Designing a small helical binder for a bacterial transporter protein

The surface that the binder covers is a patch of beta strands and loops on a bacterial protein annotated as a transporter. It is rich in methionines, with charged side chains scattered among them. The binder is a 92-residue miniprotein that faces the patch with its second and third helices. Every structure and outcome here is a computer prediction, and none has been confirmed by experiment.

The target sequence is MKNHQIPLALLAACLTMATSVSHAEVVVTGAWVRATVPNQQATGAFMQLLSKTDTTLVSARSDIAGVVEVHEMKMENDVMRMRAVDGLKLPANQPVELKSGGYHLMMMDLKKQLKAGREAQITLTFKNANGESETTYVHAPVALTKPKR

The starting binder is DENEEIIKLLESLIEIVHEEIKIVYKLIEESDDEDDEEFKILKFLLDVLSKFKKNLKIYRKEFKKGDISKDEIFEYILFMIFWLIDIILDNQ

Computed backbone of the complex, before any changes:
């Protein structure tokens, strides 16, 4: 008497290859982070952002900092004022510059000294009018002053 | 104590900038030609240093009153220094 094998047909698992096709609609140029002295707890990151469509920079992070925020520094009547910004709008096809004395990334709770000649990774998250989120990864050289191109 | 250290830092920065302003002012007085390129650079530098000093004095006053927190005051000082460096280098 021969026993038949029981065939076990497993349902094909849903292909969970949600390959997030990251459309890098935001181009980042001239990115850099200002170098620090020992025990410095904060610094700035600077860059130019250009989006093909209207979007908003809603958050930033980096492995070298506990907190990264968008801040604005604005001179009014010779007095420079600084505030955190909940979201930085990027109008389509209009470059937005992050610089000292303007919009910038404030990097706080630094985990180590940032030495000139090293690099920092910064992750930017954008949200469009449809509520869709996109992520851009930035490799920014650490420098004492703005690098020349 | 920590507040006093921050105030002393601000006072030291203000004094350093004041001494730089005096040096620039003296160099301006040594130049009699207002159309000279060096004279124009010195006037620009005087204006920038004067604004920097003015802001440090305002931040010190507001910090003493509690209108600026300990964390905010370091960010203000840091980014004023960044601004000073960048605006001077951009003018070269």
């Amino acid at each position: 008497m021969k026993n038949h094998q029981i065939p076990l047909a497993l349902l094909a698992a849903c292909l969970t290859m949600a390959t997030s096709v990251s459309h890098a609609e935001v181009v980042v140029t001239g990115a850099w982070v200002r170098a620090t002295v020992p025990n410095q707890q904060a610094t700035g990151a600077f860059m130019q952002l250009l989006s093909k469509t209207d979007t908003t920079l809603v958050s930033a992070r980096s492995d070298i900092a506990g907190v990264v925020e968008v801040h604005e520094m604005k001179m009014e009547n010779d007095v420079m004022r600084m505030r955190a910004v909940d979201g930085l709008k990027l109008p389509a096809n209009q470059p937005v510059e992050l610089k000292s004395g303007g919009y910038h990334l404030m990097m706080m709770d630094l985990k180590k000294q940032l030495k000139a000649g090293r690099e920092a990774q910064i992750t930017l998250t954008f949200k469009n009018a449809n509520g869709e989120s996109e992520t851009t990864y930035v490799h920014a050289p650490v420098a004492l002053t703005k690098p020349k191109r | 104590d920590e507040n006093e250290e921050i105030i002393k830092l601000l006072e030291s920065l203000i004094e350093i900038v004041h001494e730089e302003i005096k040096i620039v002012y003296k160099l301006i007085e040594e130049s009699d030609d207002e159309d000279d390129e060096e004279f124009k650079i010195l006037k620009f530098l005087l204006d920038v240093l004067s604004k920097f000093k003015k802001n440090l004095k305002i931040y010190r006053k507001e910090f003493k009153k509690g209108d600026i927190s300990k964390d905010e005051i370091f960010e203000y000082i840091l980014f004023m220094i960044f601004w000073l460096i960048d605006i001077i280098l951009d003018n070269q």

Every change is made to the binder, and each design is built on and compared with the current lead, initially the starting binder.

What happens with F79I, in the third helix? The phenylalanine lies against target T43, G44, F46, M73, H104 and M106. The change is predicted to be neutral and is not kept. Isoleucine retains target M73, H104 and M106, gives up the others and reaches S100, which suggests that this hydrophobic site does not require an aromatic ring.

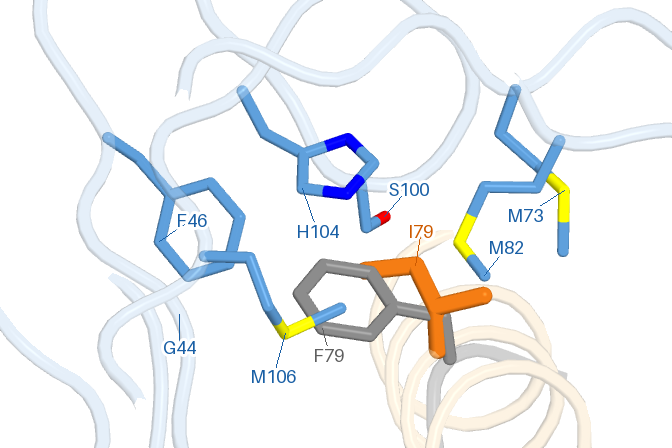
F79I is shown near target F46, M73, H104 and M106, with the old side chain gray, the new one orange and target residues blue. Only one of the repeated predictions is pictured each time, with dashes for its possible hydrogen bonds; a bond that most other predictions lack is treated as absent in the text.

How do I58A, E75R, L78F and F79N fare together? In the second helix, I58 touches target V79. In the third, E75 meets target M82 and M106, L78 meets target A42, and F79 occupies its hydrophobic site. Predicted binding is much weaker, and no reliable bound arrangement emerges. Polar asparagine among methionines is a plausible cost, but the other changes could also be responsible.

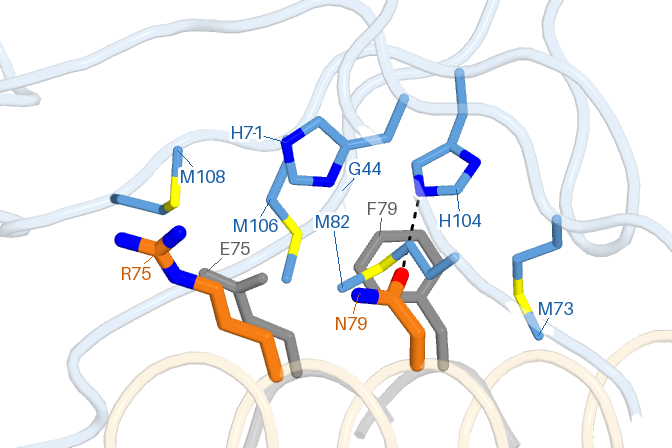
F79N and E75R are shown near target M73, M82, H104 and M106.

What about F79V, M80I and F82H? These neighbors share the third helix, where binder M80 touches target M73 and M80, and F82 lies against target R34, T43 and F46. The design scores far below the current lead and cannot be placed on the target with confidence. Shrinking F79 while making position 82 more polar may remove too much hydrophobic surface.

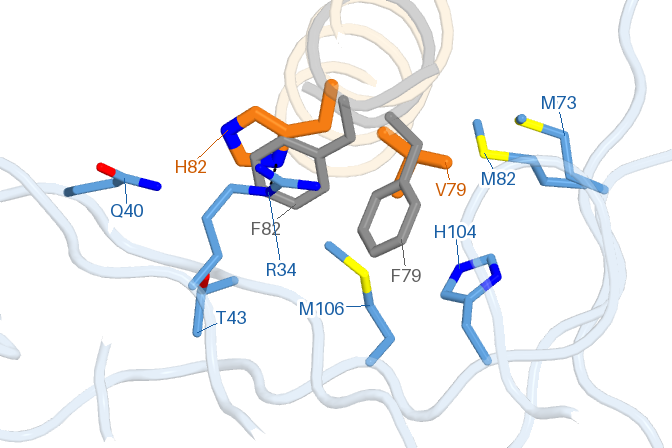
F79V and F82H are shown near target R34, T43, M73 and M106.

Suppose F79I is combined with Y59H and Y76T? Y59, in the second helix, hydrogen bonds to the backbone of target M80. Y76, in the third, rests on target R81 and M82 and bonds to the M82 backbone. Predicted binding is stronger, and this becomes the current lead. H59 preserves the hydrogen bond, T76 only grazes target M73 and M82, and I79 now reaches target F46 and M82 as well. Since F79I alone is neutral, the gain probably involves the other changes, perhaps because a smaller residue 76 lets the helix settle differently.

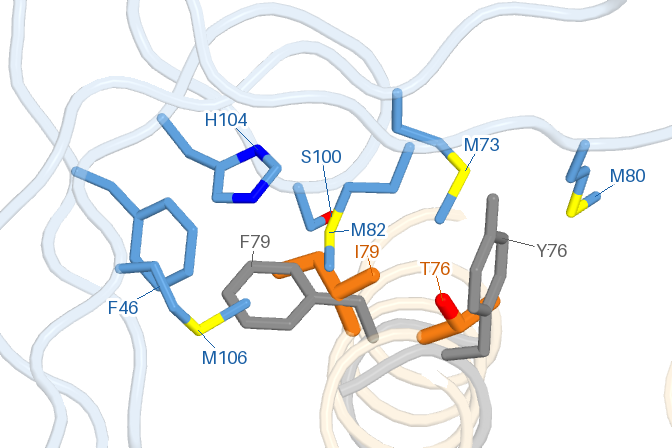
F79I and Y76T are shown near target F46, M73, M82 and M106.

Where do E75S, F82Y and D86T take the design? E75 now touches target M108, F82 rests on target R34 and T43, and D86 forms a salt bridge with target R34 and a hydrogen bond with S100. The set is predicted to be strongly deleterious, leaving the binder's position uncertain. Uncharged threonine cannot make that salt bridge, which is one possible cause.

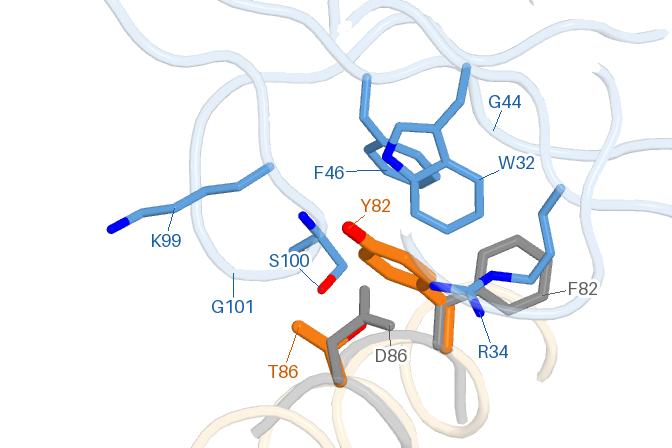
F82Y and D86T, laid onto the earlier design's pose, are shown near target R34, F46 and S100.

What is the effect of E62Y, I79Y, F82W and D86Y? The acids E62, in the second helix, and D86 pair with target R81 and R34, respectively, while I79 and F82 cover the strands between. These changes are expected to reduce affinity sharply, and no dependable complex is predicted. Both salt bridges lose their acids, and the larger rings may crowd the interface.

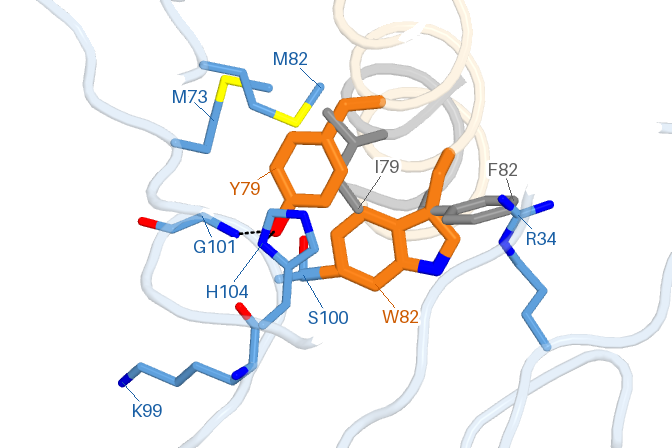
I79Y and F82W are shown near target R34, M73, S100 and H104.

And K54Y, N55M, F82Q and I85T? In the second helix, K54 pairs with target D78, and N55 hydrogen bonds to the backbone of target D78 and M80. In the third, F82 lies on target R34 and T43, and I85 brushes R34 and T145. Predicted binding is far weaker, with no trustworthy placement. Methionine cannot replace the asparagine's hydrogen bonds, and glutamine lacks phenylalanine's flat hydrophobic face, so either could contribute.

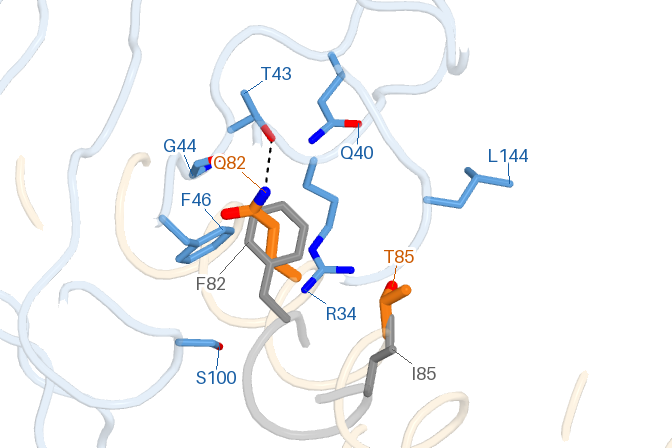
F82Q and I85T are shown near target R34, T43 and F46.

What does N55S do on its own? Besides making its backbone hydrogen bonds, the asparagine touches target V79 and M80. The change is predicted to be beneficial and is carried forward. Serine keeps those contacts and the bond to target M80, but drops the bond to D78. Nearby, binder K51 settles against target M75 and D78, and K54 trades its salt bridge for a bond to the backbone of target N77. A shorter polar side chain may let the helix fit this edge more closely.

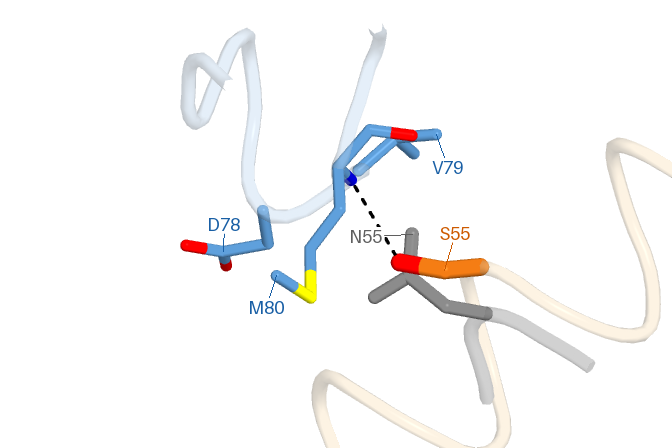
N55S is shown beside target D78, V79 and M80.

How does the binder respond to E62M, I79L, W83L and L89S? E62 pairs with target R81, and I79 sits in the hydrophobic site. Farther along the third helix, W83 covers target M75, M80, S100 and G101, and L89 touches target T145. The result falls far below the current lead. The salt bridge to R81 disappears, L79 loses target S100, L83 loses target M75, and S89 hardly reaches T145. These losses probably add up.

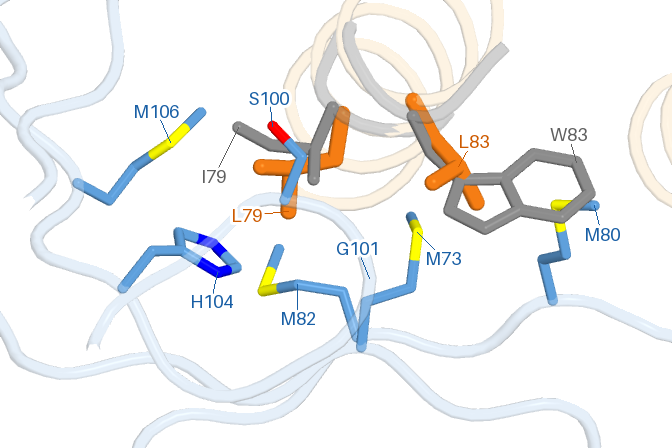
I79L and W83L are shown near target M73, M80, S100 and M106.

What comes of E72H, early in the third helix, where the glutamate has no consistent target contact? Predicted binding is essentially unchanged, so the current lead stands. The histidine only skims target M82, apparently too lightly to matter.

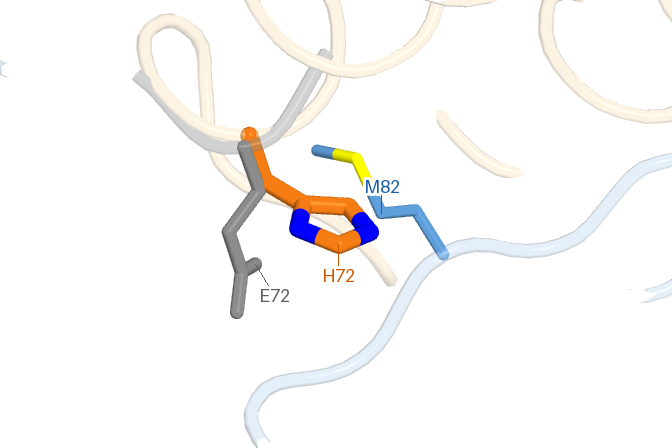
E72H is shown near target M82.

And D71R next door, where the aspartate also lacks a regular partner? The design scores level with the current lead and is set aside. Arginine does form a salt bridge with target D109, but an ion pair at the rim may gain little over leaving both charges in water.

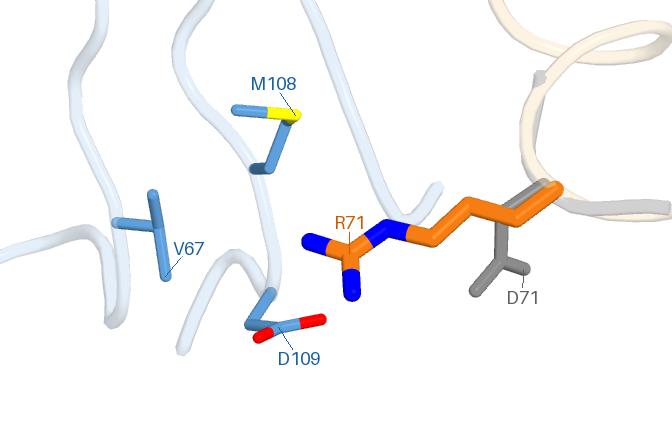
D71R is shown near target M108 and D109.

What follows from I58L, which reshapes the side chain resting on target V79? This change is expected to reduce affinity. Leucine still touches V79, so the contacts alone do not explain the loss. Its branch lies farther from the backbone and may fit this spot less well.

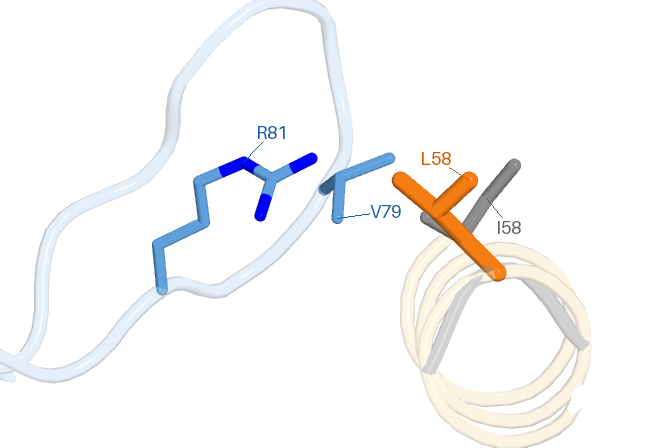
I58L is shown near target V79 and R81.

Does E30K matter, reversing a charge in the first helix, clear of the target? It is predicted to be neutral and is not adopted. Lysine makes no lasting contact either, consistent with a position outside the interface.

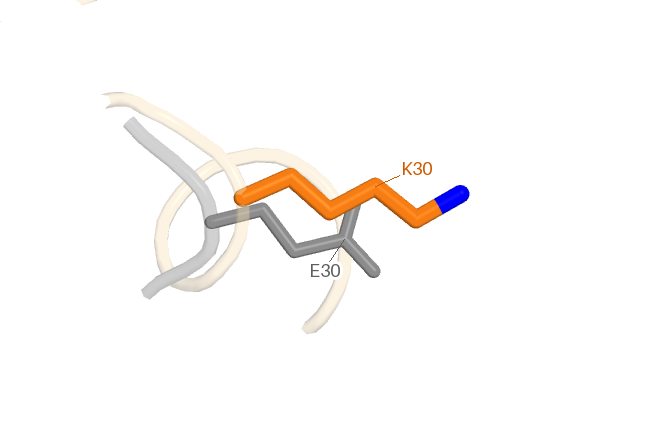
E30K is shown with no target residue close enough to be drawn.

What do Y25F, K51V and M80I do together? Y25, in the first helix, has no regular target contact, K51 lies along target M75 and D78, and binder M80 meets target M80. Predicted binding is much weaker. F25 stays clear and I80 adds target M73, but V51 loses target D78, and S55 no longer rests on target V79 and M80. A loosened second helix is a possible explanation.

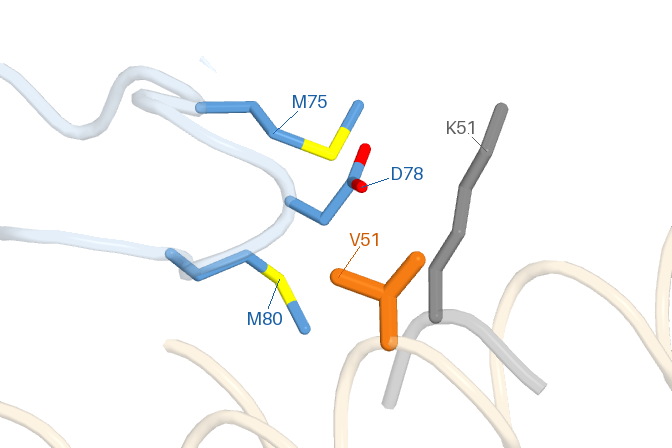
K51V is shown near target M75, D78 and M80.

How about L9A, I58V, D71R and E75N? L9, in the first helix, and D71 lack consistent target contacts, I58 touches target V79, and E75 lies against target M106 and M108. The combination is expected to enhance affinity and becomes the current lead. A9 stays off the interface, V58 retains target V79, R71 pairs with target D109, and N75 keeps M106. D71R alone is neutral, so the other changes probably contribute. Valine preserves isoleucine's branching with less bulk, and asparagine removes a negative charge beside methionines, but neither is tested separately.

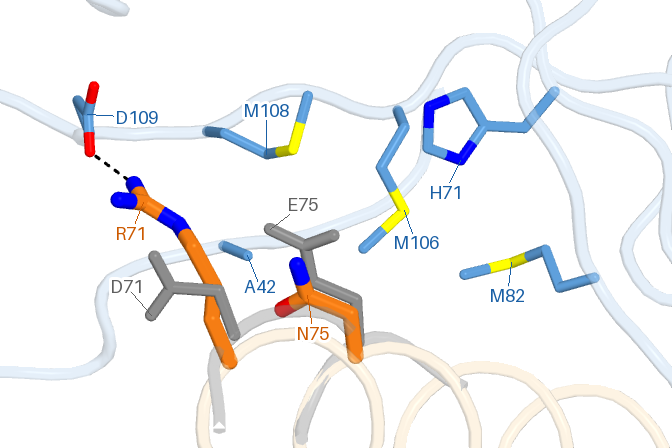
E75N and D71R are shown near target M106, M108 and D109.

What happens with I85L, where isoleucine lightly brushes target R34 and T145? Predicted binding stays about the same, and isoleucine remains. Leucine just grazes R34, suggesting that this position bears little load.

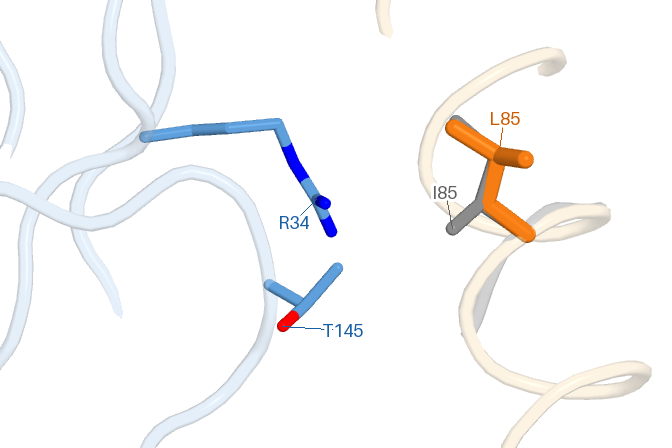
I85L is shown near target R34 and T145.

What of K51M, L78Q, I85N and L89F? K51 touches target M75 and D78, L78 rests on target A42, I85 is peripheral, and L89 meets target T145. Together they are predicted to be strongly deleterious. Q78 hydrogen bonds to target Q40 and the A42 backbone, and N85 skims target R34, but M51 loses D78 and F89 loses T145. The new bonds, which must compete with water, apparently do not make up for what is lost.

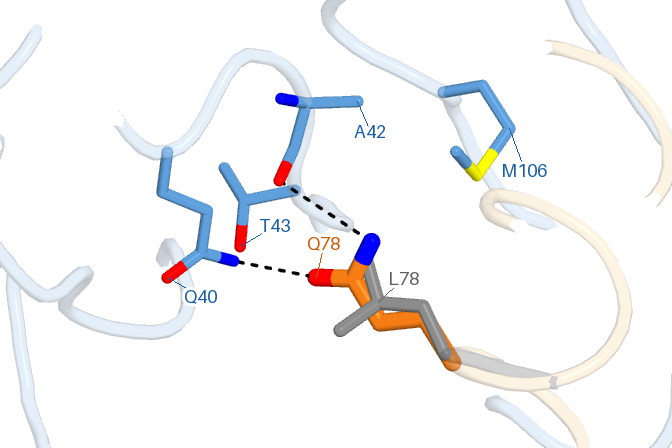
L78Q is shown near target Q40, A42 and T43.

How do K51D, I79Y and L89F compare? K51 lies beside target M75 and D78, I79 contacts target M73, M82, S100, H104 and M106, and L89 touches target T145. The design scores far below the current lead. Y79 gains target G44, F46 and a bond to the L105 backbone but loses M73, while F89 keeps T145. D51 no longer touches target D78, and repulsion between the two acids may be part of the cost.

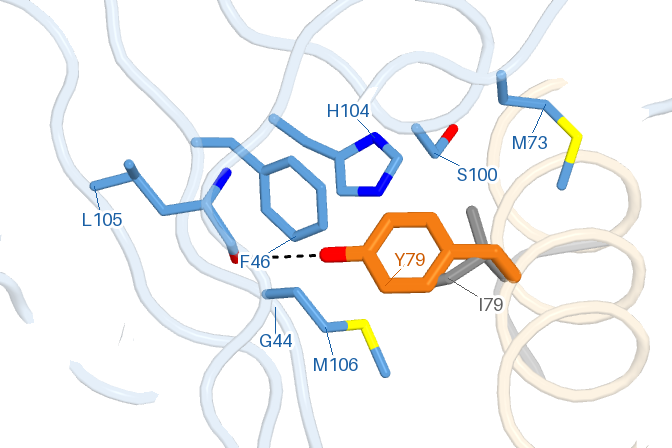
I79Y is shown near target F46, M73, H104 and L105.

The best design overall carries L9A, N55S, I58V, Y59H, D71R, E75N, Y76T and F79I. Its predicted binding is much stronger than that of the starting binder, and its interface is modelled with confidence.

Its sequence is DENEEIIKALESLIEIVHEEIKIVYKLIEESDDEDDEEFKILKFLLDVLSKFKKSLKVHRKEFKKGDISKREIFNTILIMIFWLIDIILDNQ

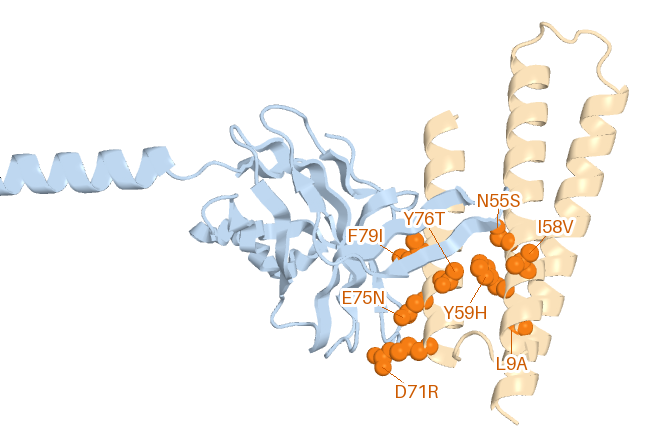
The whole final complex is shown with the target pale blue, the binder pale orange and the side chains that differ from the start as orange spheres.

For this target, the predictions favor a hydrophobic third helix over the methionine-rich strands. Binder I79 sits against target M73, M82, H104 and M106, supported by binder L78, M80, F82, W83 and L89. On the second helix, they favor a small polar serine at 55 and a hydrogen-bonding side chain at 59, both addressing the backbone of target M80, with valine or isoleucine at 58 against target V79. The smaller polar residues N75 and T76 appear in improved designs, though only alongside other changes.

Around this core, the predictions favor keeping binder E62 and D86 opposite target R81 and R34, and binder K51 beside target D78. They argue against leucine at 58. Every design that replaces K51, either of those acids or F82, or puts asparagine or tyrosine at 79, has much weaker predicted binding, although those changes always come in groups. The single changes at binder positions 30, 71, 72 and 85 make little predicted difference, even when one adds a salt bridge.